The target is a CSD domain-containing protein from Candidatus Lokiarchaeota.

Target sequence: MVLKVVKGTVKWFNSRKGFGFINSEEGNDVFVHYTALSGGEDEYLTLNENDKVEFDVTEGQKGPQASNVVVTEKAPPQFGSYNHGGGGGGGRRNRY

Starting binder: SNPSESEASPTVRMIARYMMDAVREMKRKGDREILRTIRNNARRFAEAGYPFVFADVMRLLNQ

Co-folded model of the target and the binder:
Amino acid sequence: MVLKVVKGTVKWFNSRKGFGFINSEEGNDVFVHYTALSGGEDEYLTLNENDKVEFDVTEGQKGPQASNVVVTEKAPPQFGSYNHGGGGGGGRRNRY
Amino acid sequence: SNPSESEASPTVRMIARYMMDAVREMKRKGDREILRTIRNNARRFAEAGYPFVFADVMRLLNQ
């Protein structure tokens, strides 16, 4: 039995609106909304470009989108921030 | 007929609205790669049974 876990890398994510796209290892870009993140109870979670994720793809009632998204490896905060040289430097959280 | 279009869930309609917002943003920025990603995703949703909900996304992409 296959758990239907797909691996991917966040291609783009709009943190203000809470949606974006994941480039899946299966070759398709997949829509993701922040409500699909399954680990949000413990801390503020979002997605950042180049985060590595695992997720399911729904194909029925909600259309082909990511669900049960788990961040498996956080990208370092590098996008024009002062943390470039740190490579994930300080607190090691999702970028706010 | 296209009964799936009239039966599109609020979630699917919300996704289409988000894609249209993203198209407007990415056109302003000139980000052709993300625009292509949006187009491919809208096509996948249309193929999944929602061709009219995502037709507006495709129309906006083609402007």

All structures and outcomes here are computed predictions, not laboratory measurements.

## Step 1: N41D, F45L

Mutating the binder at N41D and F45L greatly reduced predicted binding. In helix 2, N41 had hydrogen-bonded to the backbone of the target's D29 and F31, while F45 lay against its G63 and P64. The variant could not be placed reliably. An acid near the target's D29 may be repelled, and leucine offers less surface than a ring.

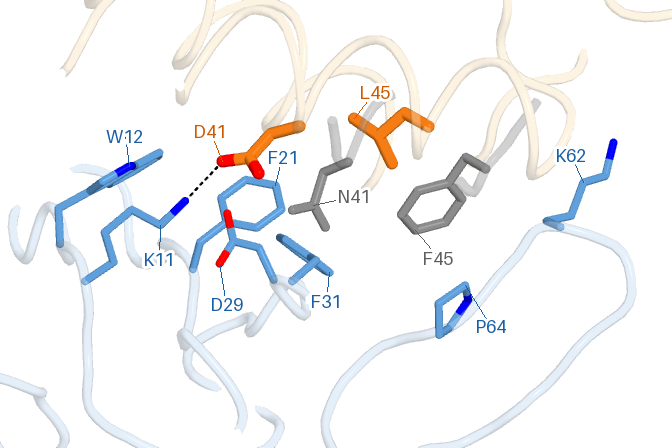
N41D and F45L near target F21, D29, F31 and P64, with old side chains gray, new ones orange and target residues blue. Here and below, any dashes link polar atoms that lie close in one sampled model; the text counts only contacts that most of the models share.

## Step 2: V12A, D21N, E33Q

With V12A, D21N and E33Q, predicted binding was much weaker. V12 had rested on the target's K62, and D21 and E33 had formed salt bridges with its K17 and K11. Neutral amides cannot pair charges, a plausible cost, although the binding geometry was too uncertain to confirm it.

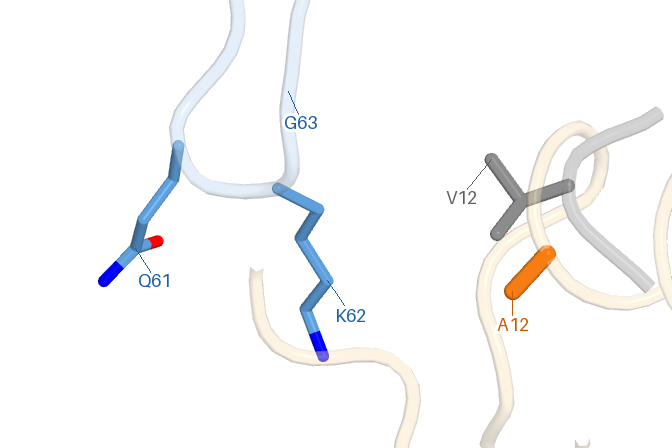
V12A beside target Q61, K62 and G63.

## Step 3: I15Y, A48F

The I15Y and A48F variant underperformed badly in silico. I15 in helix 1 had contacted the target's F31, and A48 in helix 2 had just reached its P64. No dependable complex emerged, perhaps because one or both new rings lacked room.

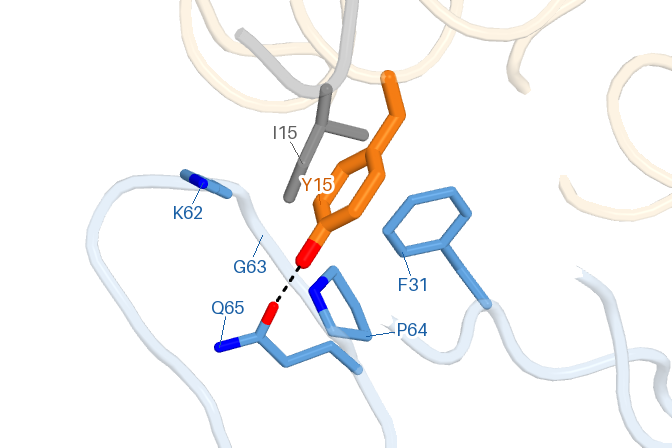
I15Y near target F31, K62 and Q65.

## Step 4: V12F, F45M

Combining V12F with F45M gave a far poorer predicted binder. Both original residues had leaned on the target's K62 to P64 loop. The model found no clear arrangement; added bulk at 12 or the lost ring at 45 could have spoiled the fit.

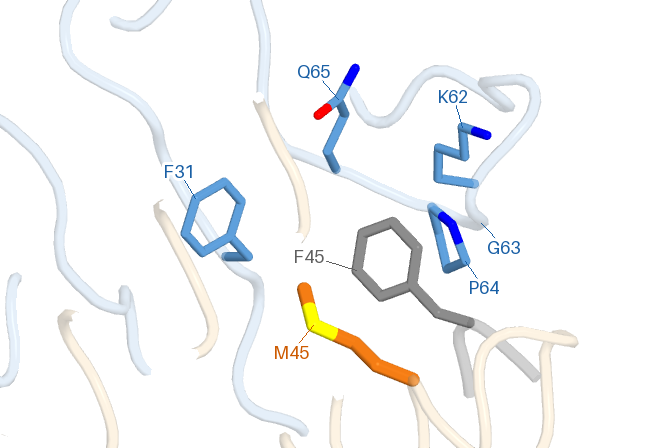
F45M near target G63 and P64.

## Step 5: Y18R, N41D

Y18R plus N41D made binding much less likely, by the model. Y18 had nestled among the target's F19, F31 and H33, an aromatic patch that may suit arginine poorly. N41D again appeared in a variant with no trustworthy placement, making it suspect without isolating it.

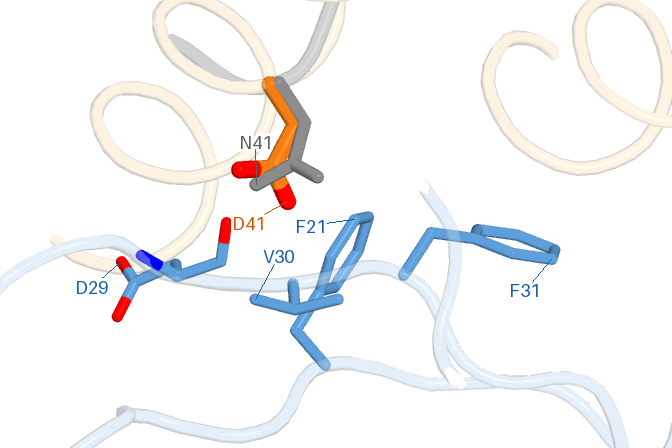
N41D, laid onto the earlier design's pose, near target F21, D29, V30 and F31.

## Step 6: E33D, R44H, F45Y

E33D, R44H and F45Y together improved predicted binding, and this design became the incumbent. D33 kept the salt bridge to the target's K11, while H44 largely withdrew from its N28. Y45 preserved the packing on target G63 and P64 and added a hydrogen bond to the P64 backbone. That may have helped, but the binder's S9 also gained hydrogen bonds to target K62, and no mutation was tested alone.

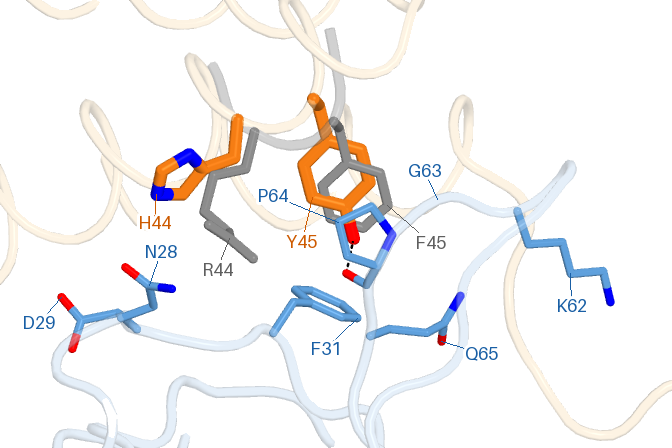
F45Y and R44H near target N28, G63 and P64.

## Step 7: E7L, S9A, I15Q

Predicted binding fell sharply with E7L, S9A and I15Q. E7 had only brushed the target's K62, but S9 had hydrogen-bonded to it. Alanine lacks serine's hydroxyl, and glutamine put a long polar chain where isoleucine had met target F31. Either might explain why no convincing complex formed.

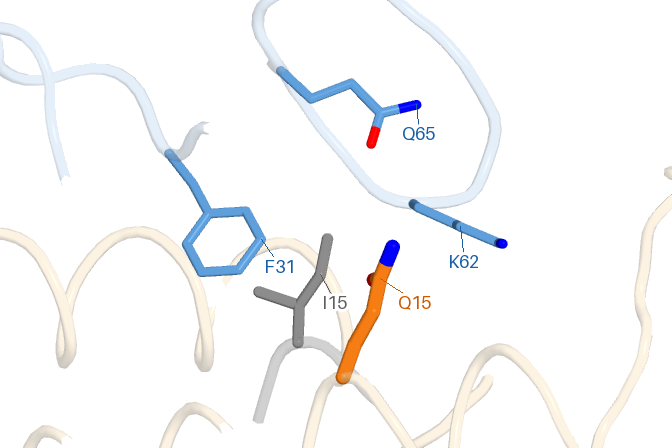
I15Q near target F31, K62 and Q65.

## Step 8: D33A, Y50E

The design carrying D33A and Y50E was a much poorer predicted binder than the incumbent. D33 had paired with the target's K11, and Y50 had hydrogen-bonded to the backbone of its Q61. The variant's position was unresolved, possibly because it gave up both a charge pair and an aromatic ring.

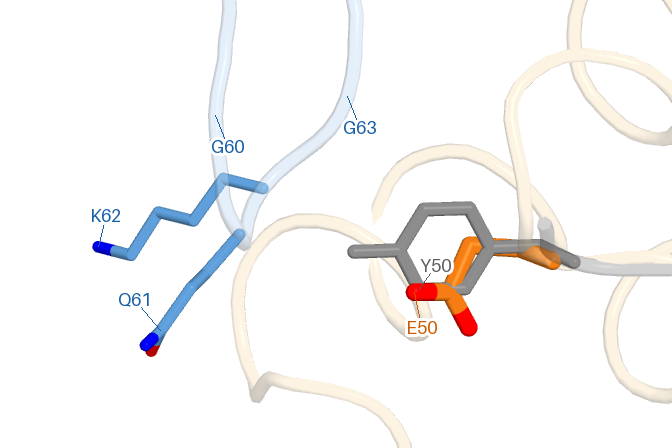
Y50E, laid onto the earlier design's pose, beside target G60 to G63.

## Step 9: Y18L, N41V

Y18L with N41V outperformed the incumbent in silico, and both were carried forward. L18 retained the target's F19 but lost its F31 and H33, while the binder's M19 picked up F31. V41 exchanged a hydrogen bond to the target's D29 backbone for packing across F21, D29 and V30. A compact nonpolar side chain may suit that strand surface, though the credit cannot be divided.

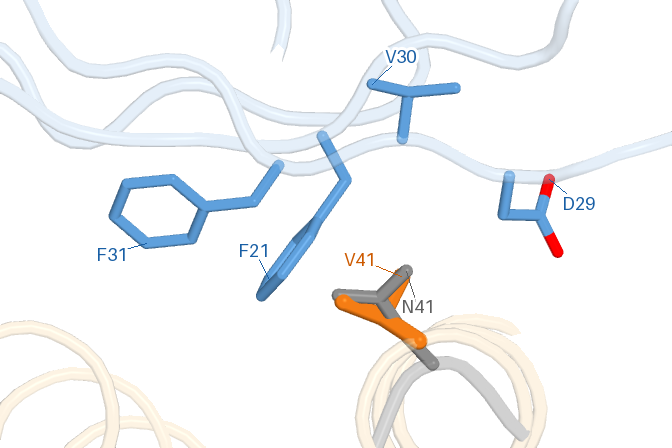
N41V against target F21, D29, V30 and F31.

## Step 10: S4P, I34M, L61I

After S4P, I34M and L61I, predicted binding was weaker. Binder positions 4 and 61 had no lasting target contact in either form. M34 kept the target's K11 and W12 and also reached F21. Elsewhere, A48 lost target P64 and Y50 lost its bond to target G60, so an extra contact did not guarantee a gain.

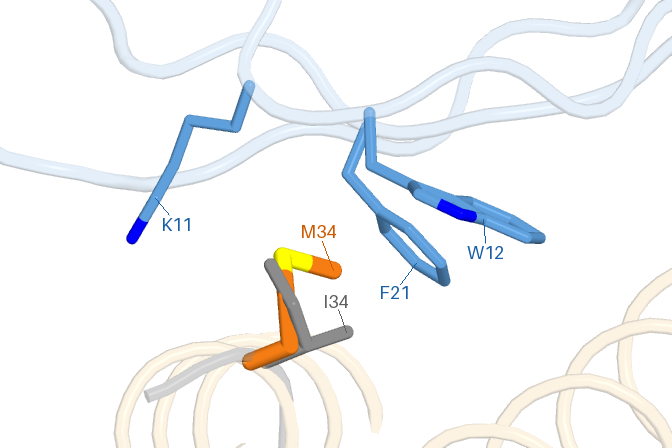
I34M near target K11, W12 and F21.

## Step 11: N2P, T11E

N2P and T11E left predicted binding essentially unchanged, and the incumbent stayed. Position 2 remained clear of the target. E11 kept threonine's contact with the target's K62 and added a salt bridge. Exposed charge pairs compete with water, which may explain the lack of benefit.

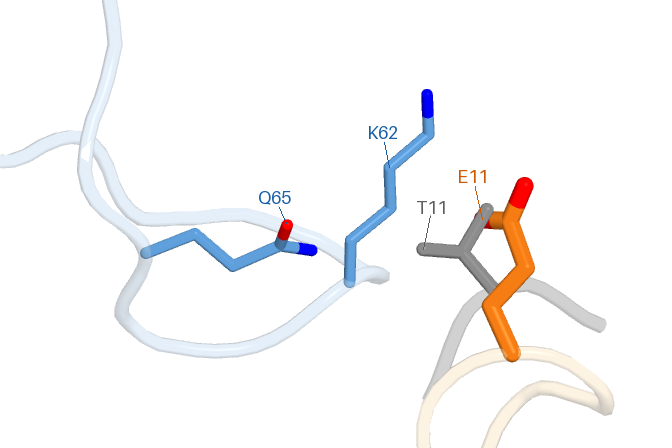
T11E near target K62 and Q65.

## Step 12: I15M, L18V

Introducing I15M and L18V reduced predicted binding substantially. M15 still met the target's F31 and extended to Q65, V18 still met F19, and the binder's M26 lost target W12. These modest shifts do not explain so large a drop, though a longer chain at 15 and a shorter one at 18 might seat helix 1 poorly.

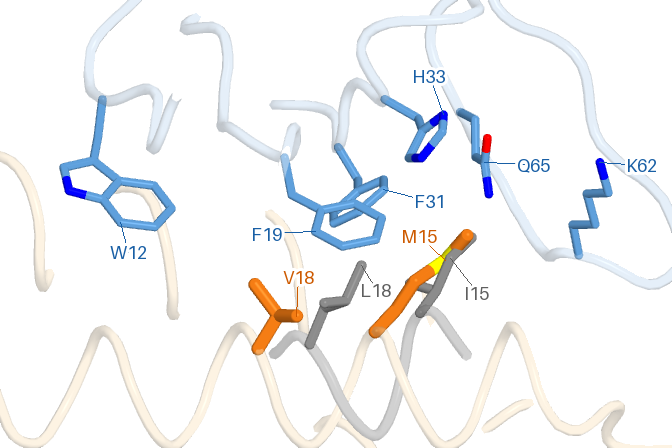
I15M and L18V near target F19, F31 and Q65.

## Step 13: I15T, I34M

The I15T and I34M variant matched the incumbent in silico and was not kept. T15 held the contact with the target's F31, suggesting that a small branched residue was enough, and M34 again reached its F21. Y45 gained a hydrogen bond to target Q65, while Y50 lost one to Q61.

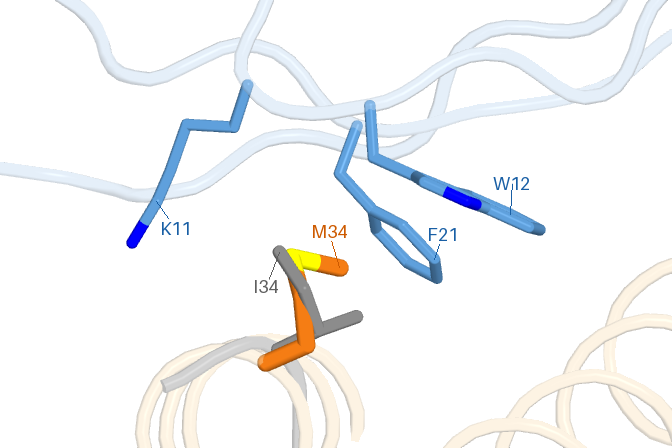
I34M against target K11, W12 and F21.

## Step 14: E25K, Y50F

With E25K and Y50F, binding was about as likely as before, by the model, so neither was retained. Position 25 hardly reached the target with either charge. F50 gave up the hydrogen bonds to the target's G60 and Q61 backbone but lay against Q61 and G63. The ring may therefore matter more than the hydroxyl.

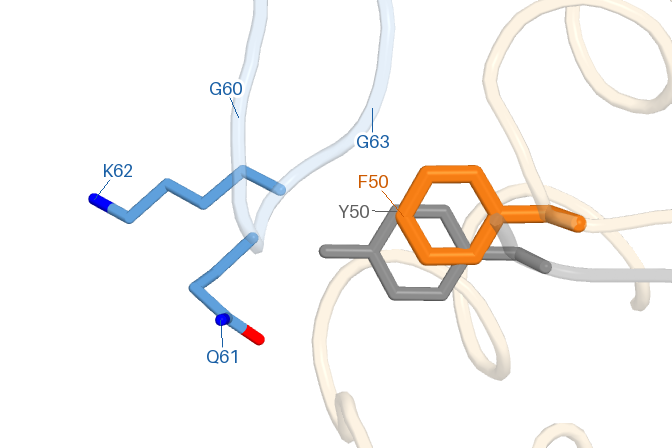
Y50F beside target G60 to G63.

## Step 15: S9A, V41F, A48V

S9A, V41F and A48V produced far weaker predicted binding. A9 lost the hydrogen bond to the target's Q61 backbone, and V48 lost contact with P64. F41 touched target F21 and F31 but left D29 and V30. Its bulk may have shifted helix 2, though the other mutations could share the cost.

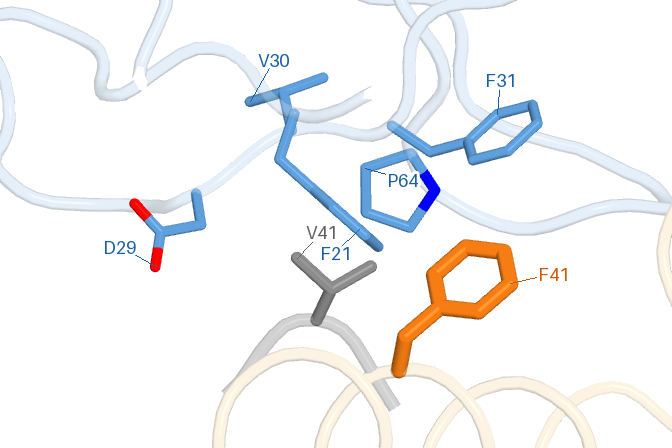
V41F near target F21, D29, V30 and F31.

## Step 16: P3I, I15T

Pairing P3I with I15T gave a better predicted binder, the new incumbent. Position 3 stayed off the target. T15 kept the target's F31 and hydrogen-bonded to its Q65, while the binder's L18 and M14 gained contacts with target F31 and H33, respectively. Threonine may let helix 1 settle closer. I15T had brought no net gain alongside I34M, so either I34M had offset it or P3I contributed here.

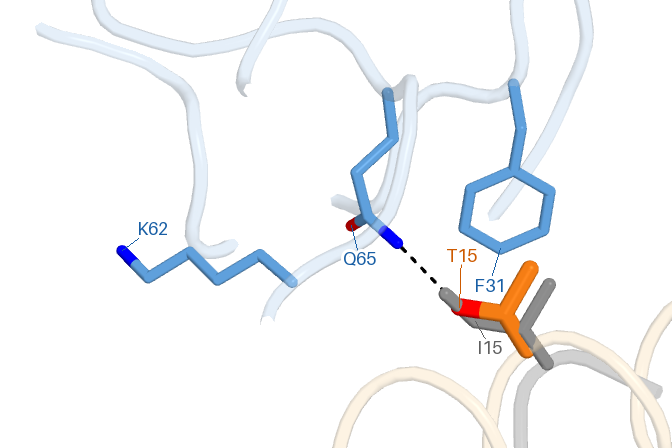
I15T near target F31, K62 and Q65.

## Step 17: S9G, L18D

Predicted binding dropped steeply on adding S9G and L18D. S9 had hydrogen-bonded to the target's Q61 backbone, and L18 had covered its F19 and F31. The model settled on no credible complex. Glycine removes a side chain, and burying aspartate against aromatic rings is probably costly.

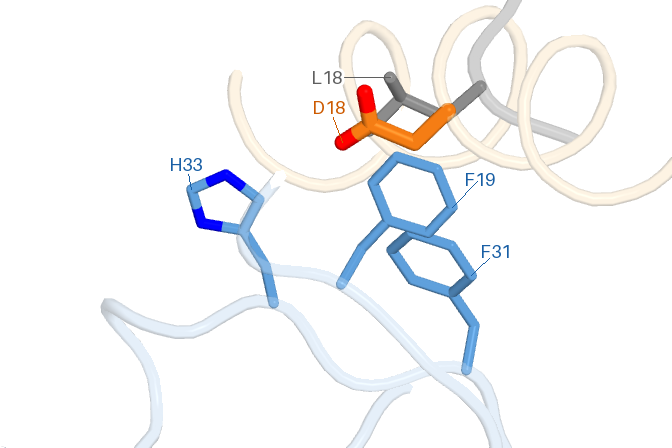
L18D near target F19, F31 and H33.

## Step 18: T15W, M26F, N40V

The combination of T15W, M26F and N40V was far less likely to bind, by the model. T15 had engaged the target's F31 and Q65, M26 had rested on its W12, and N40 had grazed D29. No firm geometry was found. Crowding at 15 would fit the earlier results with long or large residues there, but was not isolated.

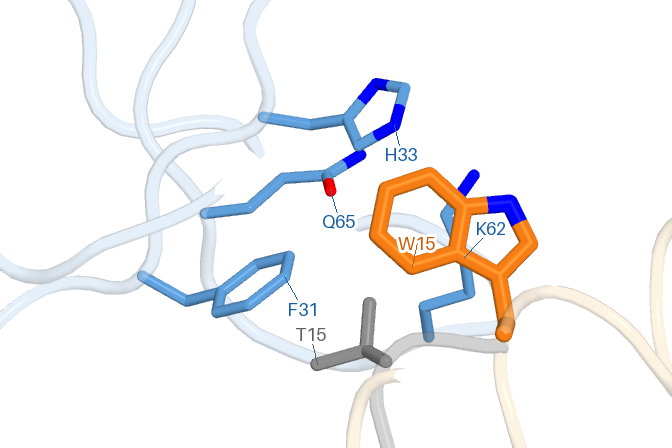
T15W near target F31, H33, K62 and Q65.

## Step 19: N40H, Y45W

N40H and Y45W made no clear difference to predicted binding, leaving the incumbent in place. H40 lost a marginal contact with the target's D29. W45 spread over target K62, G63 and P64 and hydrogen-bonded to the P64 backbone instead of Q65. This loop apparently accepts a larger ring.

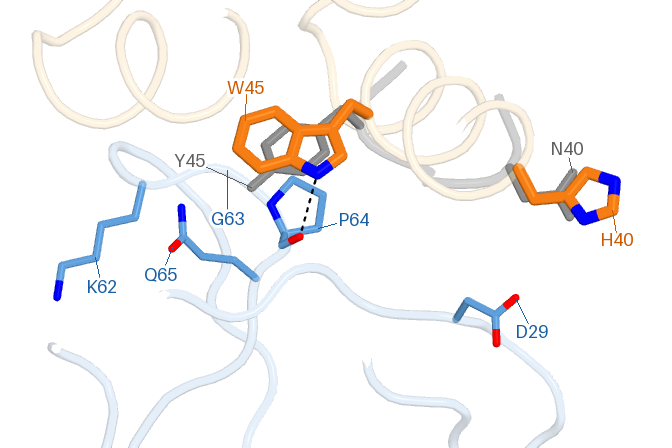
Y45W and N40H near target D29, K62, G63, P64 and Q65.

## What the target wants

The best design came from step 16. It carried P3I, I15T, Y18L, E33D, N41V, R44H and F45Y, and its predicted binding was far stronger than that of the starting binder.

Final binder: SNISESEASPTVRMTARLMMDAVREMKRKGDRDILRTIRNVARHYAEAGYPFVFADVMRLLNQ

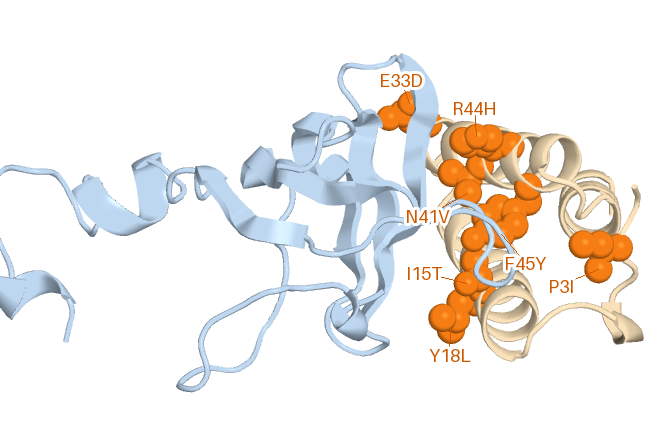
The whole final complex, with the target pale blue, the binder pale orange and side chains that differ from the start as orange spheres.

The predictions favor covering the target's aromatic strands, at W12, F19, F21 and F31, with mostly nonpolar side chains of modest size. Binder L18, M19, A22, M26, I34, I38 and V41 supplied that surface. Position 15 appears to need a small branched residue, with threonine able to meet both target F31 and Q65.

Along the target's G60 to Q65 loop, the predictions favor aromatic rings at binder positions 45 and 50, serine at 9, valine at 12 and alanine at 48. They also favor keeping acids at 21 and 33, opposite target K17 and K11, whereas an added salt bridge to K62 brought no evident gain.

The changes to avoid, as far as these combined mutations reveal, are charge at binder positions 18 or 41, long or bulky residues at 15, a large ring at 41, and loss of the ring at 45 or the serine at 9.